# Side-chain replacements in a minibinder against a PilT domain-containing protein

The target was the PilT domain-containing protein of Pseudanabaena sp. ABRG5-3.

Target sequence: MNRHFVLDNNILVSALLVKNSAPFWVIKKVEEMGVILYSEATLLELNQVLNRKKFIKYFTVEEKQEFIVKLIESAEFN

Starting binder sequence: MSRKEVRKLFLELLDIYDDFMSNGGSKEEREEIIKYFSRAMKKLKKFEIQNGSSFVFRIFKFLAFFFRELRKQ

This is the structural model for those sequences.
């Protein structure tokens, strides 16, 4: 764990919505280089955004849940 | 309790939370969900104290935020 990155929730949402997009590859690169900094409040906000009607048609519940758990496993929380 | 069991418990609780917050529910349903969350958080806290797992601690902290949101309803 060499570097800490702060990523906007909009980037994280875009990465989930569109595989192989620029945001998707940014997340992959950040995970290779270091760790994403997160707080419980910002993760709660991310979960709320991902549950909005305009976004839920782009991923399964399983994909969303796996994304959230991966963030908790890999991210550093303050 | 194993790390895989912690993941499964968290995912179950997240699903329950998301459904309640999206669709609403009765006061009785909210109270039952709160009881379930409380028992799960106690189990996770006990496991975390015994094992010192950072993953379990992070799960507990995240669930504590959901618990606070549930109580506001």
């Amino acid at each position: 764990m060499n570097r800490h990155f702060v990523l906007d929730n909009n980037i994280l949402v875009s990465a989930l919505l569109v595989k192989n997009s620029a945001p998707f590859w940014v997340i992959k690169k950040v995970e290779e280089m270091g760790v994403i900094l997160y707080s419980e409040a910002t993760l709660l906000e991310l979960n709320q955004v991902l549950n909005r009607k305009k976004f839920i048609k782009y991923f399964t519940v399983e994909e969303k849940q796996e994304f959230i758990v991966k963030l908790i496993e890999s991210a550093e929380f303050n | 309790m194993s790390r895989k069991e912690v993941r499964k418990l968290f995912l179950e609780l997240l699903d329950i939370y998301d459904d309640f917050m999206s669709n609403g529910g009765s006061k009785e349903e909210r109270e039952e969900i709160i009881k379930y969350f409380s028992r799960a958080m106690k189990k996770l806290k006990k496991f975390e104290i015994q094992n010192g797992s950072s993953f379990v601690f992070r799960i507990f902290k995240f669930l504590a935020f959901f618990f606070r949101e549930l109580r506001k309803q």

All structures were computer-generated, and effects on binding were predicted from them rather than measured.

## R to F at position 7 and F to N at position 65

The first candidate combined R to F at position 7 with F to N at position 65, and its predicted engagement with the target fell below that of the starting design. Originally, R7 in binder helix 1 lay against target V69 and formed a salt bridge with E73, while F65 in helix 3 covered target E40 and A41. The candidate could not be placed reliably, and neither replacement could be blamed individually.

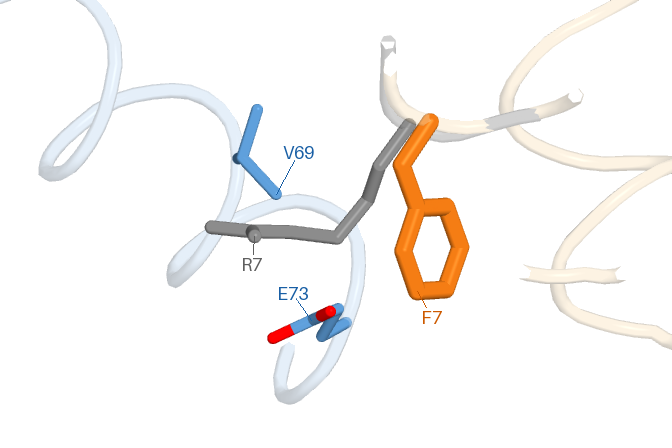
R to F at position 7, overlaid on the earlier pose, with the old side chain gray, the new one orange, and target V69 and E73 blue. Dashes in these pictures mark polar contacts in a single prediction; the text counts only contacts that most of the models share.

## F to Y at position 62

With F to Y at position 62, predicted binding trailed that of the running best, still the starting design. In helix 3, binder F62 had rested against target L43 and I72. No dependable pose emerged for tyrosine, whose added hydroxyl may have been poorly accommodated beside these nonpolar residues.

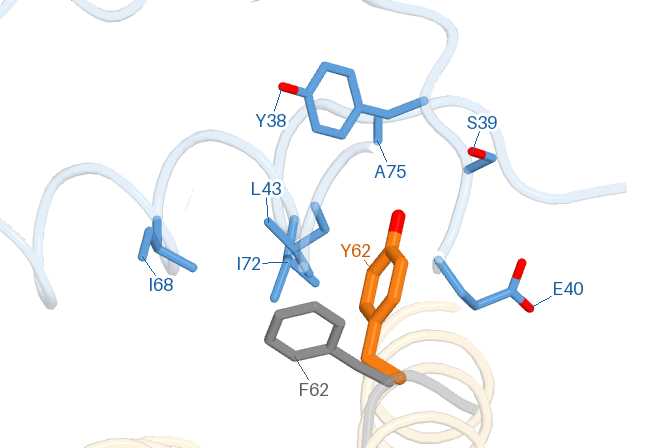
F to Y at position 62, with target Y38, S39, E40, L43, I68, I72 and A75.

## F to V at position 65

The candidate carrying F to V at position 65 was predicted to preserve affinity and was not retained. Valine kept the contact with target E40 and exchanged A41 for L44, while binder Y17 lost its contact with that leucine. An aromatic ring seemed unnecessary here.

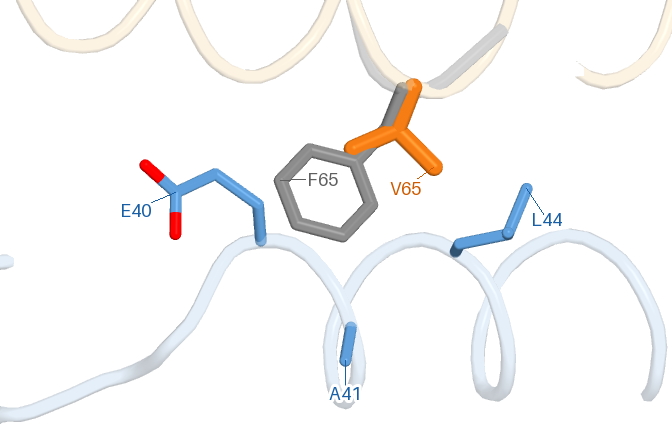
F to V at position 65, with target E40, A41 and L44.

## I to V at position 59

After I to V at position 59, engagement was expected to remain steady, and the running best stood. The helix 3 isoleucine had packed against target I72, which the shorter valine only grazed. Some loosening of this contact was apparently tolerable.

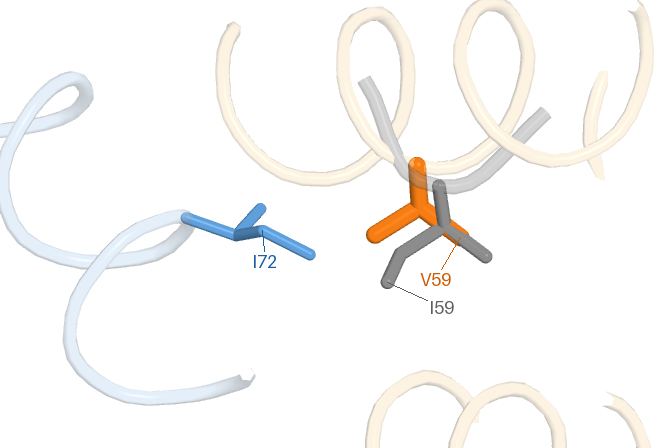
I to V at position 59, with target I72.

## F to L at positions 55 and 65

With F to L at both positions 55 and 65, modelled binding resembled that of the running best, and neither replacement was kept. In helix 3, binder L55 held on to target E73 but lost I72, and binder L65 met target E40 and L44 instead of E40 and A41. As a pair, the smaller hydrophobic side chains appeared adequate.

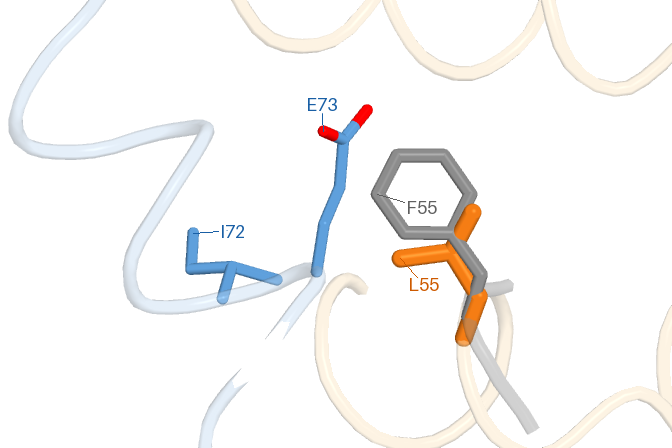
F to L at position 55, with target I72 and E73.

## R to H at position 3

The replacement of R to H at position 3 was computed to be affinity-preserving and was set aside. Binder R3, early in helix 1, had only brushed target E73, and histidine made no consistent contact, so there was probably little to lose.

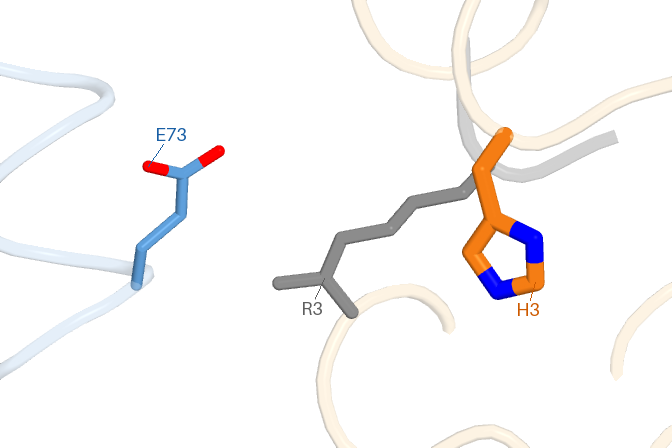
R to H at position 3, with target E73.

## D to F at position 15

Predicted engagement held steady with D to F at position 15, which was not adopted. The helix 1 aspartate had made glancing contact with target V61 and Q65, whereas phenylalanine settled against V61. This chemically reasonable hydrophobic pairing brought no evident advantage.

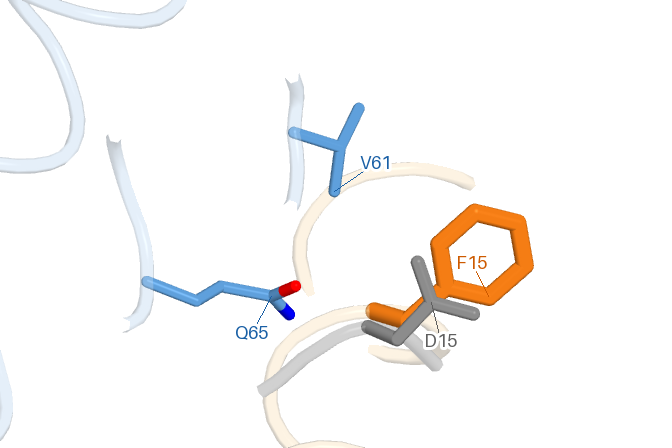
D to F at position 15, with target V61 and Q65.

## K to R at position 27

For K to R at position 27, computed binding was similar to that of the running best, which stayed unchanged. Neither side chain made lasting contact with the target from this helix 2 site, which probably explained the indifference.

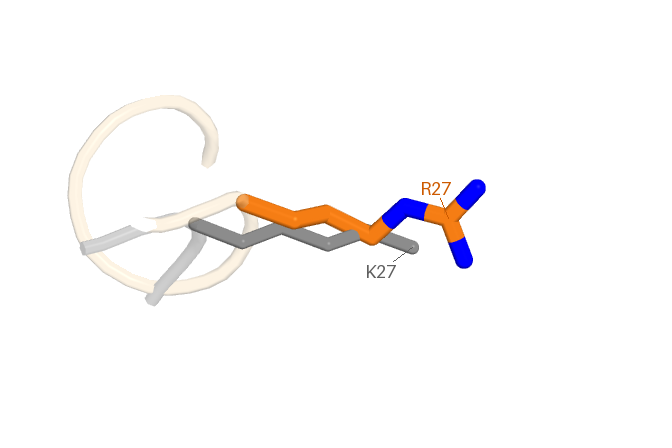
K to R at position 27, with no target residue near enough to be drawn.

## K to Y at position 61

The candidate with K to Y at position 61 was predicted to have lower affinity and was discarded. Binder K61, in helix 3, had lain against target E40 and formed a salt bridge with it. The new pose was uncertain, but removing a positive charge opposite this glutamate was a plausible cause.

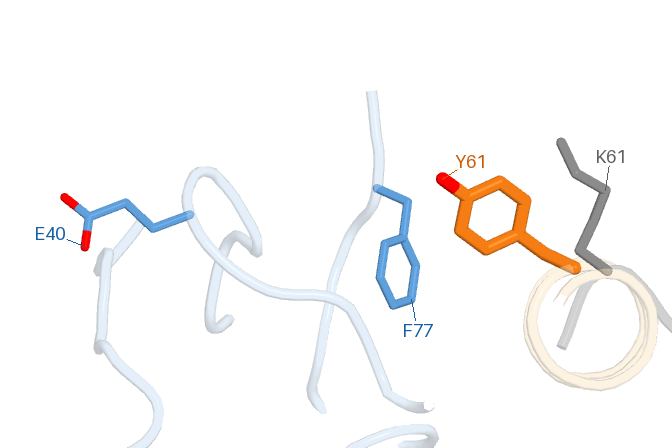
K to Y at position 61, with target E40 and F77.

## R to K at position 58 and F to I at position 62

When R to K at position 58 accompanied F to I at position 62, predicted engagement intensified, and the candidate became the running best. In helix 3, binder R58 had hydrogen-bonded to the backbone of target I72 and E73 and leaned on F77. Lysine preserved these contacts, adding a backbone hydrogen bond to target A75 and packing against I72. Binder I62 kept target L43 and I72 and also reached E40 and F77.

Elsewhere, binder L14 gained contact with target N47, binder F10 lost target I68 and V69, and binder K61 lost its salt bridge. An amino group among backbone carbonyls and a branched side chain on the hydrophobic patch may both have helped, but their contributions could not be separated.

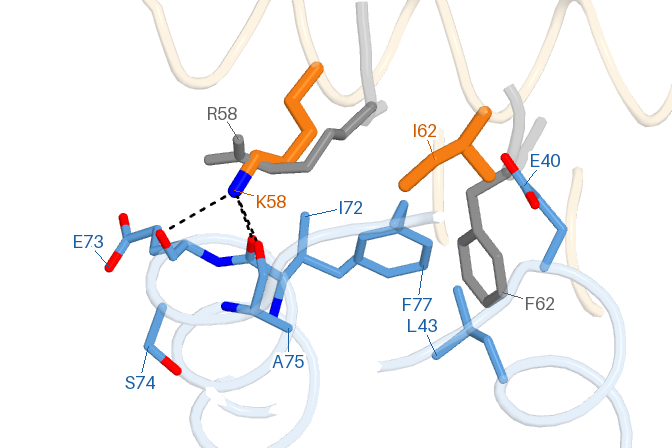
R to K at position 58 and F to I at position 62, with target E40, L43, I72, E73, S74, A75 and F77.

## L to Q at position 14

With L to Q at position 14, modelled binding fell behind that of the new running best, so leucine stayed. From helix 1, it had touched target L44 and N47. Glutamine added a hydrogen bond to N47 but lost L44, which binder F65 now contacted. The new bond perhaps failed to repay the cost of partly burying an amide.

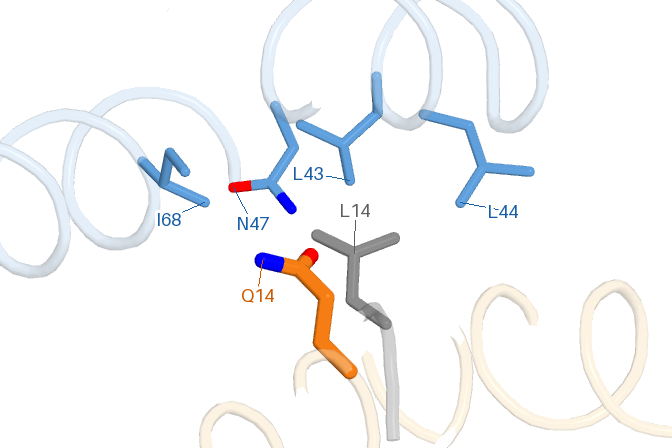
L to Q at position 14, with target L43, L44, N47 and I68.

## K to R at position 61

The replacement of K to R at position 61 was predicted to be strongly affinity-enhancing and was carried forward. Lysine had by then ceased to contact the target consistently, and arginine restored both the packing and the salt bridge with target E40. Its longer reach and broad guanidinium group probably suited that carboxylate.

Binder F10, F66 and E69 also gained contacts with target I68, N47 and L44, respectively, while binder L14 lost target N47 and binder I62 lost target E40.

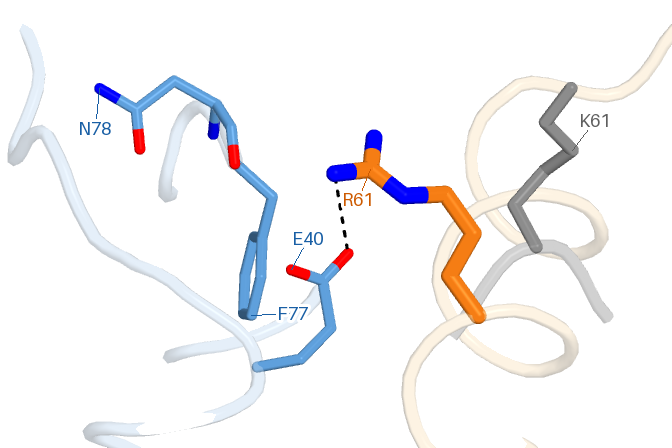
K to R at position 61, with target E40, F77 and N78.

## F to R at position 65

Predicted engagement faded sharply with F to R at position 65, and the candidate was rejected. Where phenylalanine had covered target E40 and A41, arginine lost A41, formed a salt bridge with E40 and hydrogen-bonded to the backbone of N78. Helix 1 contacts also rearranged, with both gains and losses, among the latter a salt bridge from binder R3 to target E73. With binder R61 already paired to target E40, a second cation may have offered too little to offset the lost nonpolar surface.

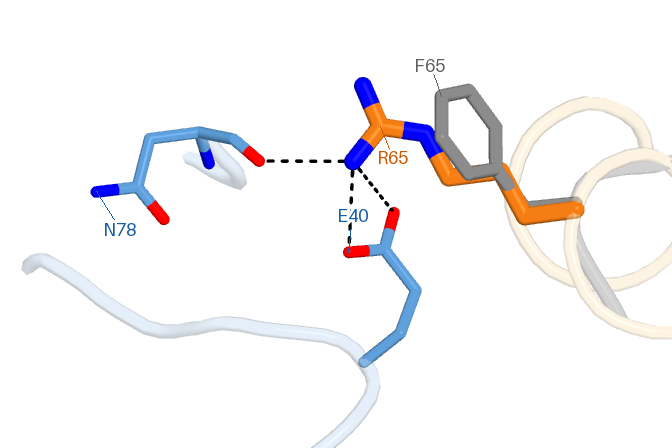
F to R at position 65, with target E40 and N78 and the old binder overlaid on the new pose.

## F to D at position 66

With F to D at position 66, computed binding lagged far behind that of the running best, which was retained. The helix 3 phenylalanine had packed against target L44 and N47, whereas aspartate kept only L44. Binder F65 gained contact with that leucine as binder E69 lost it, and hydrogen bonds from binder D15 and D18 to target Q65 and N47, respectively, disappeared. A carboxylate pressed against a hydrophobic side chain was probably costly.

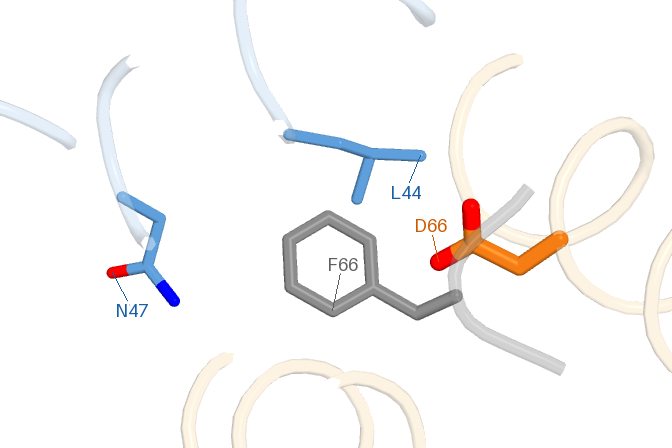
F to D at position 66, with target L44 and N47.

## F to V at position 65, alongside K58, R61 and I62

On the current running best, F to V at position 65 was predicted to enhance affinity, and it was kept. Valine again exchanged target A41 for L44 while retaining E40, and binder I62 regained its contact with target E40. Because the same replacement had been neutral in the starting design, its benefit apparently depended on the altered neighbors in helix 3.

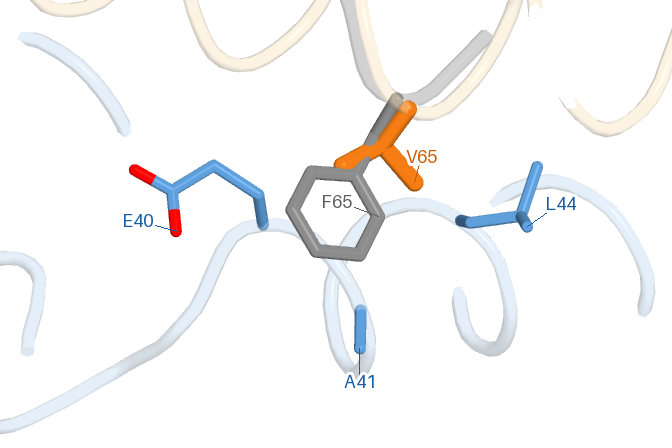
F to V at position 65, with target E40, A41 and L44.

## D to V at position 18

After D to V at position 18, engagement was expected to weaken greatly, so aspartate stayed. From helix 1, it had hydrogen-bonded to target N47 and N51 and formed a salt bridge with K64. Valine instead lay against target L44, N47 and Q48, and several other contacts shifted. Although binder D15 took over the bridge to target K64, this and the new packing seemingly could not replace the polar network.

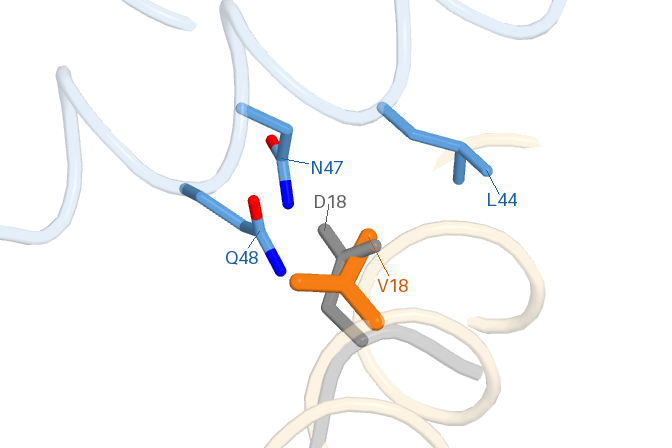
D to V at position 18, with target L44, N47 and Q48 and the old binder overlaid on the new pose.

## F to A at position 66

With F to A at position 66, predicted binding was comparable to that of the running best, and the candidate was not adopted. Alanine kept target L44 but lost N47. Among other shifts, binder L14 gained target L43 and N47, and binder R7 formed a salt bridge with target E66, while binder R3 lost its bridge to target E73. The earlier penalty for aspartate therefore probably reflected its charge more than the missing ring.

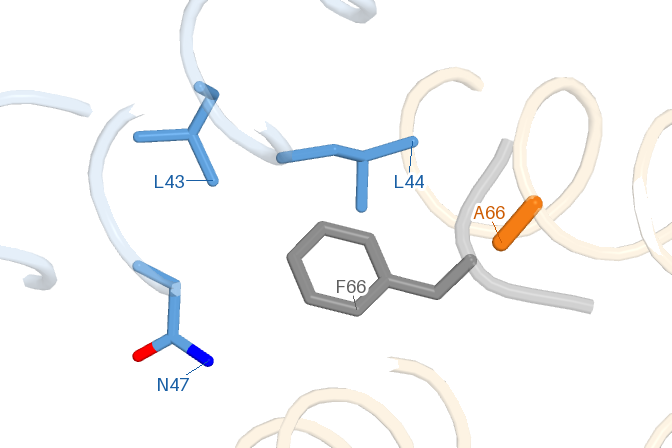
F to A at position 66, with target L43, L44 and N47.

## F to V at position 10

The replacement of F to V at position 10 was modelled as affinity-preserving and was not kept. In helix 1, binder F10 had rested on target I68 and I72, whereas valine only skimmed V69 and I72. Binder I59 lost target I72, and binder R3 lost its salt bridge. New contacts from binder L14 to target Q65 and I68, and from binder R7 to target E66, may have compensated.

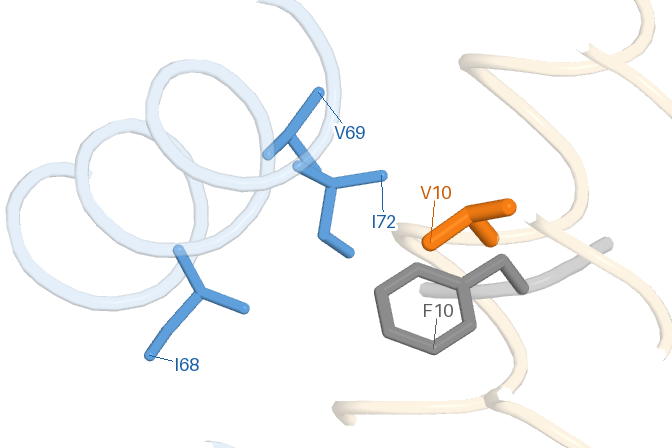
F to V at position 10, with target I68, V69 and I72.

## The final design and what the target favored

The overall best design combined R to K at position 58, K to R at position 61, F to I at position 62 and F to V at position 65. Its interface was confidently modelled, and its predicted binding far surpassed that of the starting design.

Final binder sequence: MSRKEVRKLFLELLDIYDDFMSNGGSKEEREEIIKYFSRAMKKLKKFEIQNGSSFVFKIFRILAVFFRELRKQ

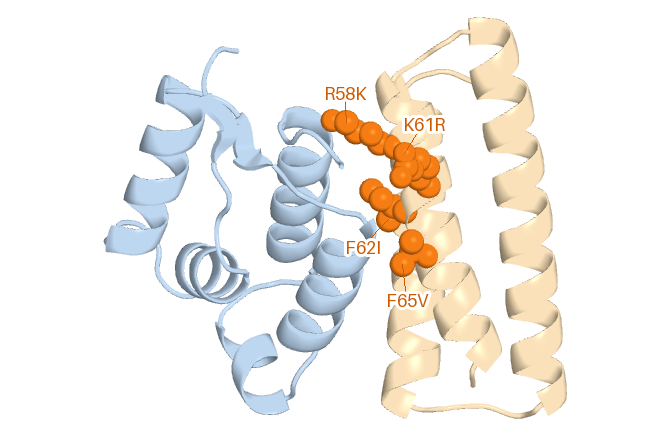
The final complex, with the target pale blue, the binder pale orange and side chains that differ from the start as orange spheres.

The predictions favored a binder whose helices 1 and 3 covered the target's hydrophobic L43, L44, I68, V69 and I72 and paired with the polar groups around them. The clearest preferences were for arginine at binder position 61, opposite target E40, and aspartate at position 18, facing target N47, N51 and K64. Binder K58 and I62 were favored together, the first bonding to the target backbone and the second packing among target L43, I72 and F77. In that setting, the compact, nonpolar valine was preferred at position 65.

Binder positions 10, 55, 59 and 66 supplied hydrophobic packing but tolerated smaller nonpolar side chains. Binder R7 and L11 also lined the interface, although neither was tested alone. The predictions argued against tyrosine at position 61 or 62 and glutamine at 14, and most strongly against arginine at 65, aspartate at 66 and valine at 18, which put charge into nonpolar contacts or removed it from a polar network.